# Substitutions in a nanobody designed against the RelE toxin

The target is RelE, an addiction module toxin from the Microgenomates group, and the sequence used may be a single domain of it. The site combines a β-strand with neighbouring helices, offering exposed backbone, hydrophobic side chains and several charges.

Target sequence: MYEIILSPLAVKRYKRIGTKEQPKADRKIESLSNNPFIGKALSGEYKGRFSLRAWPLRIIYTIDREAQTVTIITINYRGSVYKN

Starting nanobody (VHH): QVQLVESGGGLVQAGGSLRLSCAVSGRTDNVAAVGWFRQAPGKEREFVATISLIFDKTLYADSVKGRFTISRDTAKNMVFLQMNSLKIEDTALYYCAVDLEDRFKPPKDEDDFDYWGQGTQVTVSS

Here is the predicted structure of the unmutated complex.
Amino acid sequence: MYEIILSPLAVKRYKRIGTKEQPKADRKIESLSNNPFIGKALSGEYKGRFSLRAWPLRIIYTIDREAQTVTIITINYRGSVYKN
Amino acid sequence: QVQLVESGGGLVQAGGSLRLSCAVSGRTDNVAAVGWFRQAPGKEREFVATISLIFDKTLYADSVKGRFTISRDTAKNMVFLQMNSLKIEDTALYYCAVDLEDRFKPPKDEDDFDYWGQGTQVTVSS
Repeated sequence: MYEIILSPLAVKRYKRIGTKEQPKADRKIESLSNNPFIGKALSGEYKGRFSLRAWPLRIIYTIDREAQTVTIITINYRGSVYKN
Repeated sequence: QVQLVESGGGLVQAGGSLRLSCAVSGRTDNVAAVGWFRQAPGKEREFVATISLIFDKTLYADSVKGRFTISRDTAKNMVFLQMNSLKIEDTALYYCAVDLEDRFKPPKDEDDFDYWGQGTQVTVSS
């Protein structure tokens, strides 16, 4: 199983998730512990990152297979993940 | 730097209760979890309980589950261990410790914790 670590940005964003959406985010994050490859591998400037849908949220993360860790980079509502 | 001061230890009869306190000071905005460990004479230090501050999730050792409760007071940077139905085998030096890494699951391994207090003695007599 993989250990899940949250980046500082992911912690900040998690705290802003509505109470209705937090249980769904939690379930999706837990699923990454069992199989972190269920998300979609990203390409281009985001190469090396993965995206997991948790509508209305999107979870961006990385995988370190050697350390057996997943790092959650950010959690955003859809439509805001790629905006400044 | 994070500094930890435990208090609330003492002598208590079996079946009694104590509440331990862990005062956390210094750069407390980085503290992700607080745990309690204990060490009896001649034994290895063992996990007791942990609370994750971002997720408000708790984890207990099987030996204390149902008897001990970990809680926090965010306004005062305090973490507590309420120990009820105390047994002679609960006699130990109790340490609080902090983890600076934001783990999804509450940590329970000594190596996950970055700073440790000096400990407070709990002695349970028959």

Numbering runs sequentially along each chain rather than following an antibody scheme. All structures here, and all verdicts on whether binding strengthens, weakens or holds, come from computation rather than measurement.

At the outset, the nanobody's CDR2 loop sets Ile54 against the target's Val11, Tyr14 and Lys15, and Phe55 against its Leu6 and Tyr14. CDR3 residues 101 to 104 follow the target's strand, with Asp102 and Phe104 hydrogen bonding, backbone to backbone, to the target's Leu6 and Ile4 respectively. Each step alters the working design, the best nanobody so far, and is compared with it.

## Step 1: Tryptophan in place of Phe55, tyrosine in place of Arg103

With both substitutions, the modelled interface deteriorates. Tryptophan puts a larger ring where Phe55 meets the target's Leu6 and Tyr14, while tyrosine cannot reproduce the salt bridge from Arg103 to the target's Glu3. The variant has no reliable predicted placement, and either change could be responsible.

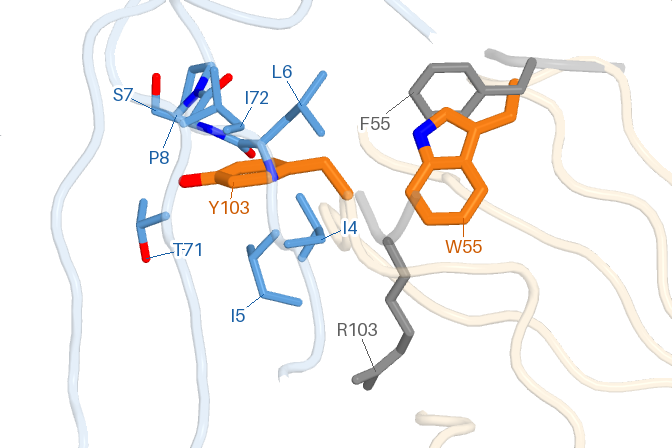
Trp55 and Tyr103 are overlaid on the earlier pose near the target's Ile4 to Pro8, with old side chains gray, new ones orange and target residues blue. The close-ups each come from a single predicted structure, whose polar contacts are dashed; the text goes by what most predictions agree on, which may be fewer bonds.

## Step 2: Arginine in place of Phe104

The modelled interface deteriorates with arginine here, and the binding arrangement becomes uncertain. Phe104 lies among the target's Ile4, Asp26, Ile29 and Glu30. The acids might seem to invite a positive charge, but the isoleucines probably favor a hydrophobic ring.

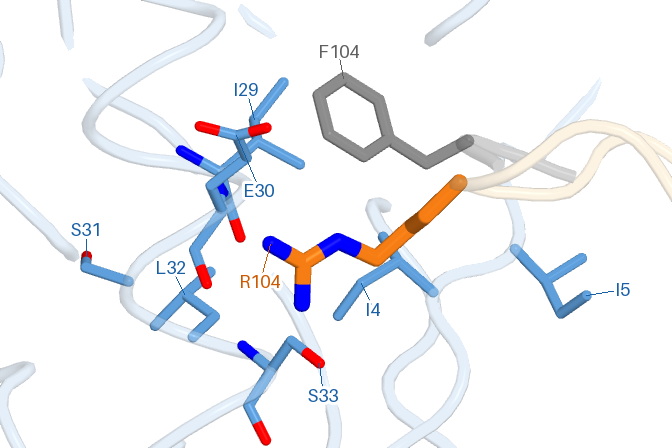
Arg104 is overlaid on the earlier pose near the target's Ile4, Ile29 and Glu30.

## Step 3: Tyrosine in place of both Phe55 and Phe104

When both rings become tyrosine, the modelled interface deteriorates and no dependable complex emerges. Each gains a hydroxyl, which needs room and a hydrogen-bonding partner. That may be costly beside the target's Leu6 or Ile29, though the two effects cannot be separated.

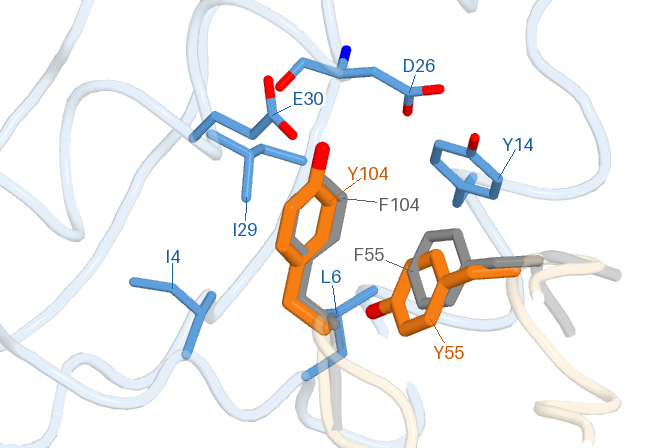
Tyr55 and Tyr104 are overlaid on the earlier pose near the target's Leu6, Tyr14 and Ile29.

## Step 4: Isoleucine in place of Phe55

Isoleucine at this CDR2 position makes the modelled interface deteriorate. It keeps a hydrophobic group for the target's Leu6 and Tyr14, so hydrophobicity alone appears insufficient. With the nanobody's placement unresolved, the contacts offer no further explanation.

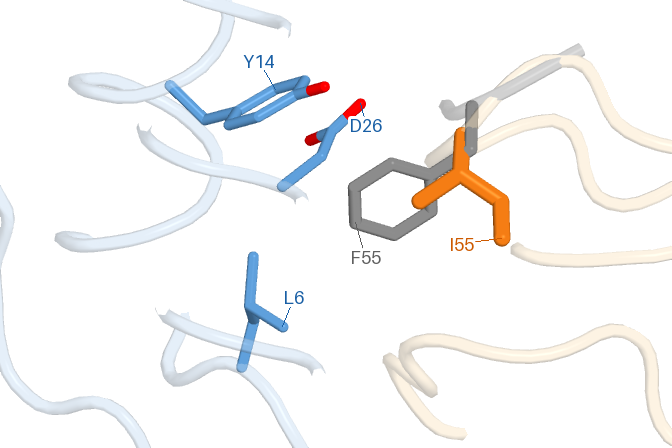
Ile55 is overlaid on the earlier pose near the target's Leu6, Tyr14 and Asp26.

## Step 5: Aspartate in place of Phe55

With aspartate, the modelled interface deteriorates, and docking is again doubtful. A carboxylate is plausibly a poor partner for the target's Leu6 and Tyr14, and may be repelled by its Asp26. The starting nanobody remains the working design.

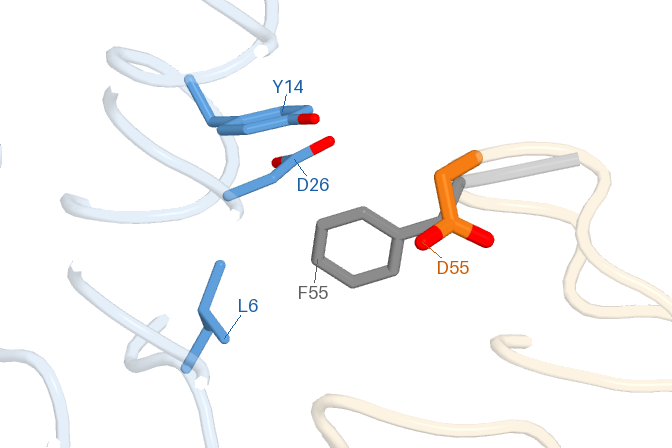
Asp55 is overlaid on the earlier pose near the target's Leu6, Tyr14 and Asp26.

## Step 6: Arginine in place of Glu101

On reversing this CDR3 charge, the modelled interface improves greatly. Arginine rests against the target's Ile5, just as glutamate did. The new contacts arise elsewhere: the nanobody's Phe104 reaches the target's Leu6, and its Lys105 meets the target's Glu30. The loop may settle better with a positive charge, although Arg101 shows no salt bridge to the target. Arg101 joins the working design.

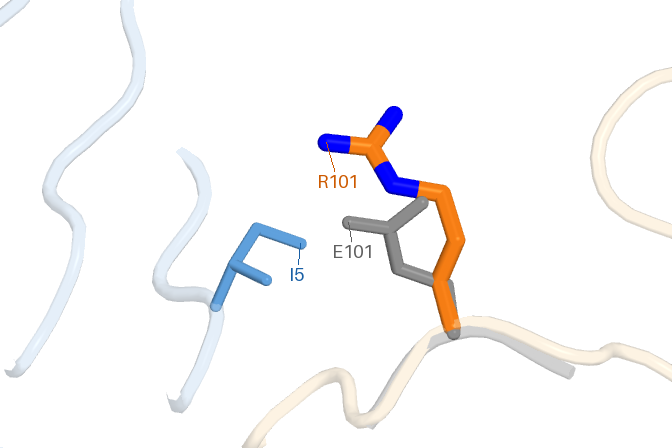
Arginine in place of Glu101 is shown beside the target's Ile5.

## Step 7: Lysine in place of Arg103

Lysine keeps the charge, yet the modelled interface deteriorates. Arg103 lies along the target's Ile5 and forms a salt bridge with its Glu3. Lysine still touches Glu3 but loses both the bridge and Ile5, suggesting that arginine's reach and broad guanidinium group matter.

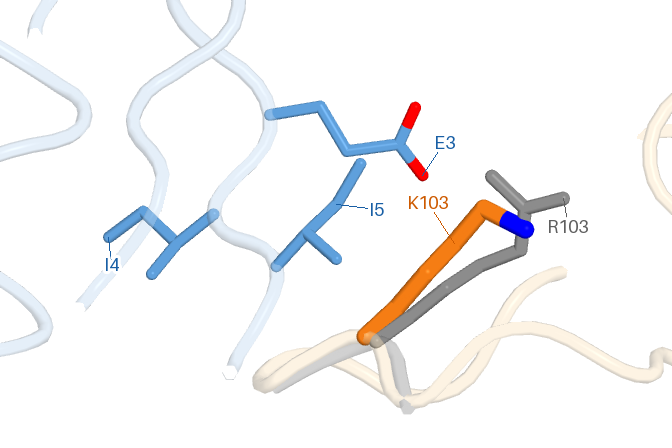
Lysine in place of Arg103 is shown with the target's Glu3, Ile4 and Ile5.

## Step 8: Leucine in place of Phe104

The modelled interface deteriorates sharply with leucine, leaving no trustworthy binding geometry. Phe104 now spans the target's Ile4, Leu6, Asp26, Ile29 and Glu30. A smaller, branched side chain probably cannot cover that surface as a flat ring does.

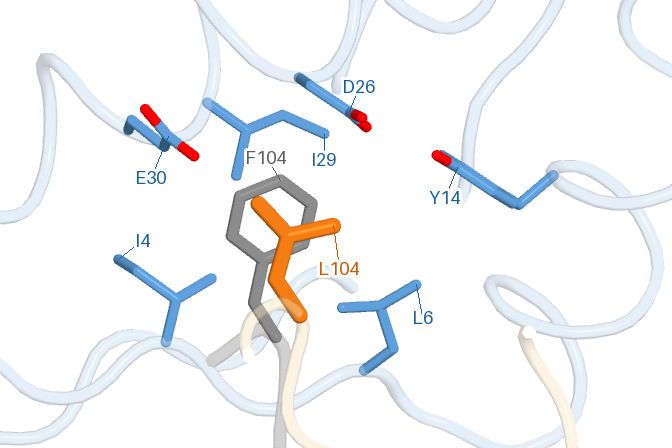
Leucine in place of Phe104 is shown near the target's Ile4, Leu6 and Ile29.

## Step 9: Glutamate in place of Arg103

With glutamate here, the modelled interface deteriorates severely and the nanobody cannot be placed with assurance. An acid takes the position that paired with the target's Glu3, presumably turning attraction into repulsion.

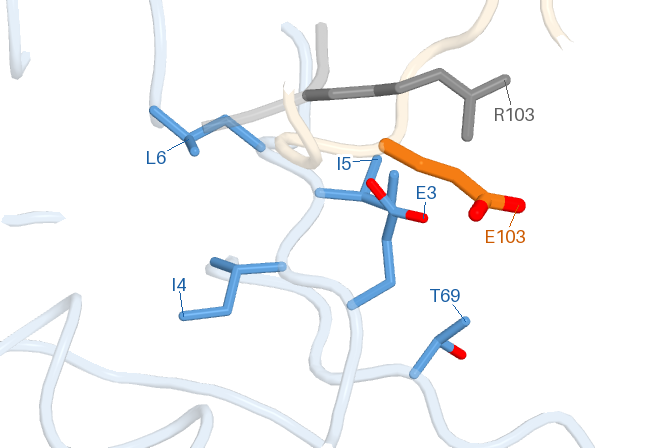
Glu103 is overlaid on the earlier pose near the target's Glu3 and Ile5.

## Step 10: Leucine in place of Arg103

Under this substitution the modelled interface deteriorates markedly, and the complex is poorly defined. Leucine could suit the target's Ile5 but offers no charge to its Glu3. Merely avoiding repulsion seems not to be enough.

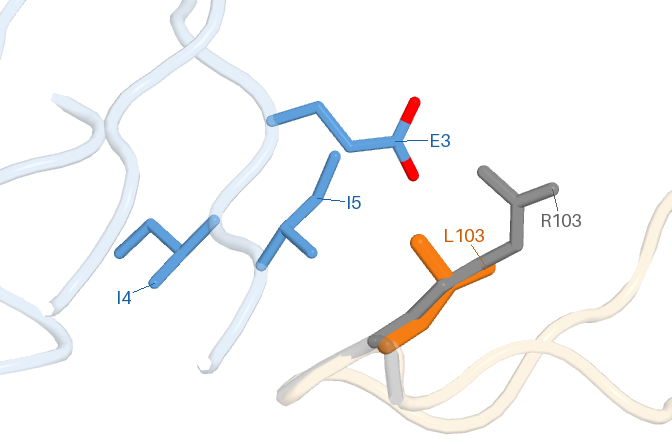
Leucine in place of Arg103 is shown with the target's Glu3, Ile4 and Ile5.

## Step 11: Glutamine in place of Lys57, lysine in place of Phe104

Together these make the modelled interface deteriorate greatly, with no settled arrangement. Glutamine removes a CDR2 charge that only grazes the target's Asp26, while lysine brings one among the target's Ile4, Leu6 and Ile29. Earlier steps make the lost ring a likely cause, but neither substitution is tested alone.

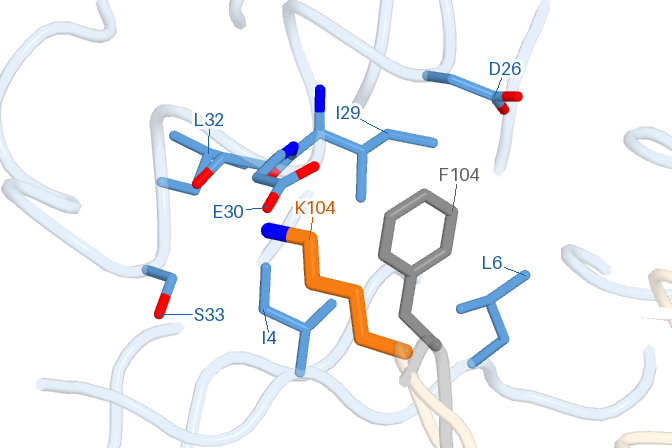
Lys104 is overlaid on the earlier pose near the target's Ile4, Leu6, Asp26, Ile29 and Glu30.

## Step 12: Alanine in place of Phe104

Cutting the ring back to alanine makes the modelled interface deteriorate sharply, and the docking becomes unreliable. Alanine could in principle keep the backbone hydrogen bond to the target's Ile4, so the loss points to the side chain's packing between strand and helix.

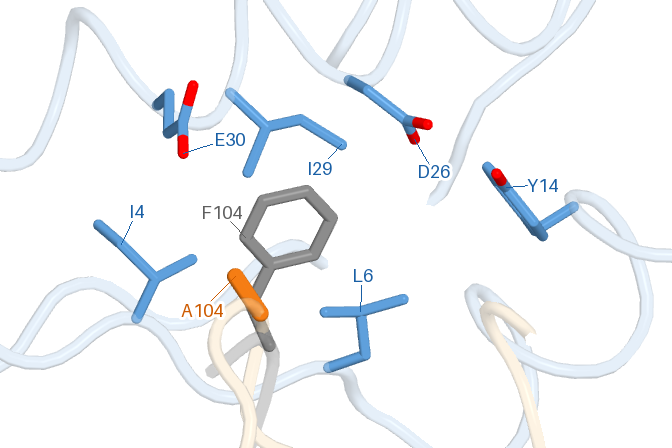
Alanine in place of Phe104 is shown near the target's Ile4, Leu6 and Ile29.

## Step 13: Threonine in place of Lys57, glutamate in place of Arg103

The modelled interface deteriorates severely with this pair, and no clear complex is predicted. Threonine removes the charge near the target's Asp26, and glutamate again puts an acid by its Glu3. Since Glu103 causes a large loss alone, little is learned about position 57.

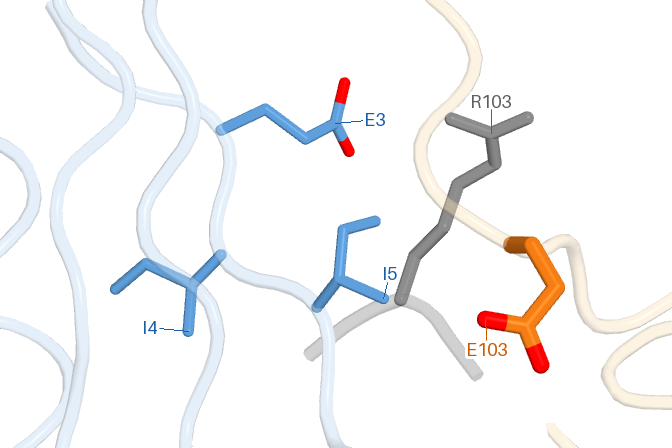
Glu103 is overlaid on the earlier pose near the target's Glu3, Ile4 and Ile5.

## Step 14: Valine in place of Phe55

With valine, the modelled interface improves greatly. The smaller residue keeps the target's Tyr14 but gives up its Leu6, and the nanobody's Ile54 leaves the target's Lys15. Meanwhile, the nanobody's Lys57 gains a salt bridge to the target's Asp26. A compact hydrophobic residue may let CDR2 shift into this pairing.

The contrast with isoleucine is unexplained by the contacts. Isoleucine is slightly larger, but it was also tested before Arg101 was present, so size need not be the reason. Val55 is carried forward.

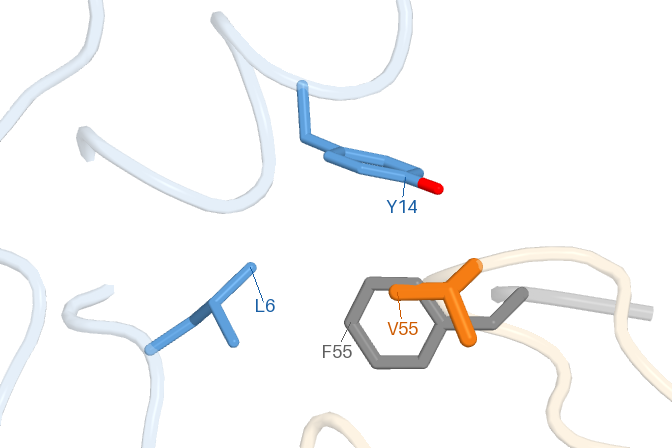
Valine in place of Phe55 is shown with the target's Leu6 and Tyr14.

## Step 15: Tryptophan in place of Leu53

The modelled interface deteriorates with tryptophan at this CDR2 position. Old and new side chains alike merely brush the target's Lys15, so the added bulk gains nothing visible, and the contacts do not account for the decline.

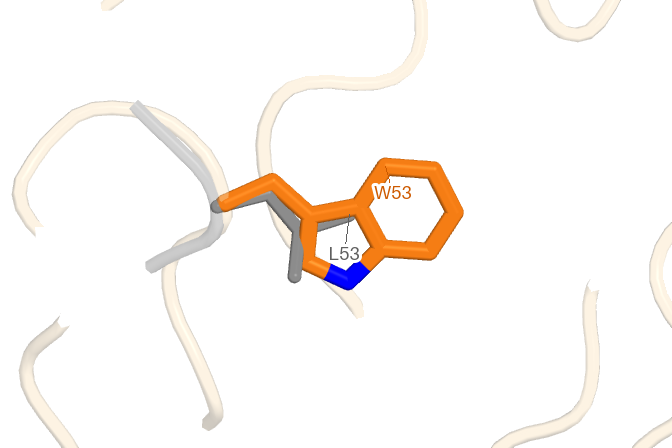
Tryptophan in place of Leu53 is shown with no target residue close enough to be drawn.

## Step 16: Methionine in place of Phe104

With methionine, the modelled interface deteriorates markedly. It keeps the backbone hydrogen bond to the target's Ile4 and the ring's contacts with Ile4, Leu6, Asp26, Ile29 and, in this working design, Tyr14. Only the target's Glu30 is lost. A flexible chain probably fills the space less well than a rigid ring, even while touching similar neighbours.

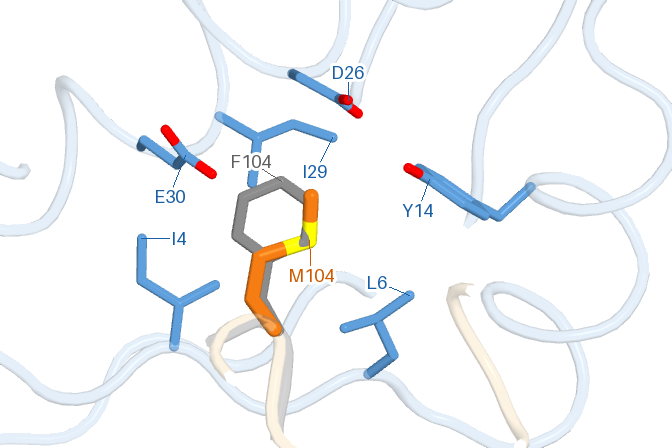
Methionine in place of Phe104 is shown among the target's Ile4, Leu6, Tyr14, Asp26, Ile29 and Glu30.

## Step 17: Proline in place of Arg103

Proline makes the modelled interface deteriorate severely and leaves the nanobody's position in doubt. It removes the charge that bridges to the target's Glu3. Its ring may also distort the backbone between residues 102 and 104, both hydrogen bonded to the target.

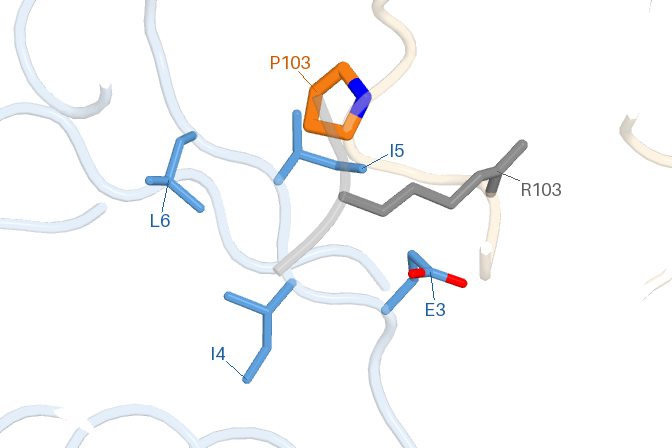
Pro103 is overlaid on the earlier pose near the target's Glu3 to Leu6.

## Step 18: Arginine in place of Asp102, lysine in place of Asp112

With both CDR3 acids made basic, the modelled interface improves. Arg102 keeps the backbone pairing with the target's Leu6 and adds a hydrogen bond to that residue's backbone. It lies along the target's Leu6, Ser7 and Pro8, whereas aspartate touched Val11. Lys112 skims the target's Glu3, where Asp112 had no lasting contact.

The nanobody's framework Arg72 also approaches the target's Lys15, a potentially repulsive pairing. The gain belongs to the two substitutions jointly, and both enter the working design.

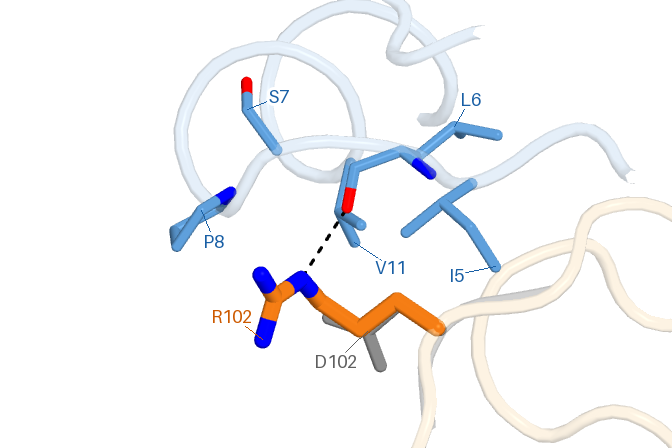
Arginine in place of Asp102 is shown with the target's Leu6, Ser7, Pro8 and Val11.

## Step 19: Glutamate in place of Arg102

When an acid returns here, the modelled interface deteriorates. Glutamate keeps the backbone pairing and contact with the target's Leu6, but loses the extra hydrogen bond and trades the target's Ser7 and Pro8 for Val11. The nanobody's Arg72 is no longer close to the target's Lys15, yet any relief is outweighed. With Lys112 unchanged, this suggests that Arg102 contributes in its own right, perhaps because its side chain can donate hydrogen bonds.

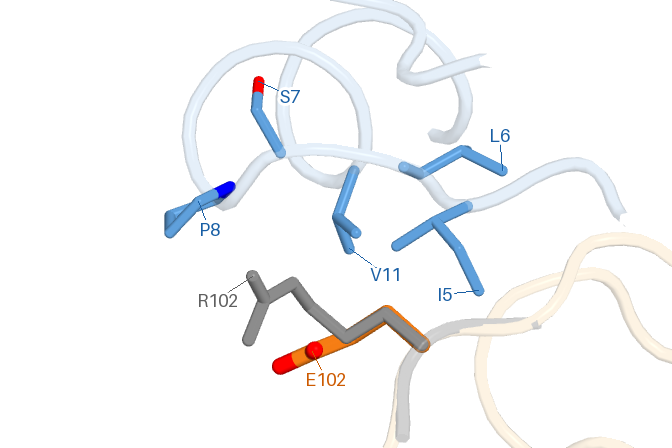
Glutamate in place of Arg102 is shown with the target's Leu6, Ser7, Pro8 and Val11.

## The resulting nanobody

The best design overall comes from step 18 and carries Val55, Arg101, Arg102 and Lys112. Its modelled interface is confidently predicted and greatly improved over the start.

Final sequence: QVQLVESGGGLVQAGGSLRLSCAVSGRTDNVAAVGWFRQAPGKEREFVATISLIVDKTLYADSVKGRFTISRDTAKNMVFLQMNSLKIEDTALYYCAVDLRRRFKPPKDEDKFDYWGQGTQVTVSS

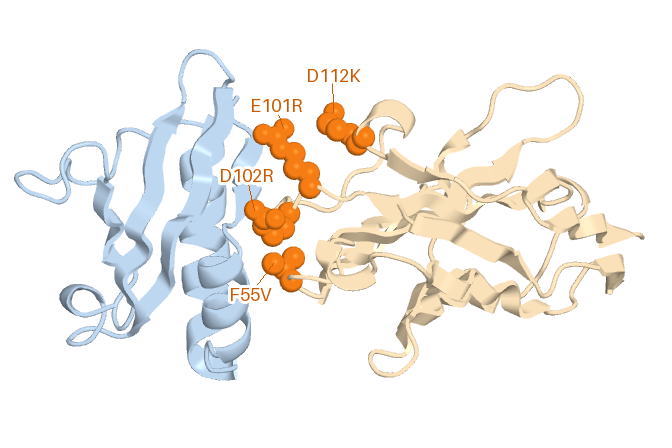
The final complex is shown with the target pale blue, the nanobody pale orange and the side chains that differ from the start as orange spheres.

## What this target wants from a binder

The predictions favor a CDR3 that pairs with the backbone of the target's Ile4 and Leu6 and presents three arginines followed by phenylalanine. Arg101 rests on the target's Ile5, Arg102 follows its Leu6 to Pro8, and Arg103 bridges to its Glu3. Phe104 fills the largely hydrophobic space between strand and helices. Lys112 is peripheral, and its separate value is unknown.

In CDR2, the predictions favor compact valine at 55 against the target's Tyr14, accompanied by Ile54 on its Val11 and Lys57 paired with its Asp26.

They disfavor acids at 101 and 103, glutamate at 102, aspartate at 55 and tryptophan at 53. Above all, they disfavor replacing Arg103 or Phe104, where even lysine for the arginine, or leucine or methionine for the ring, weakens predicted binding.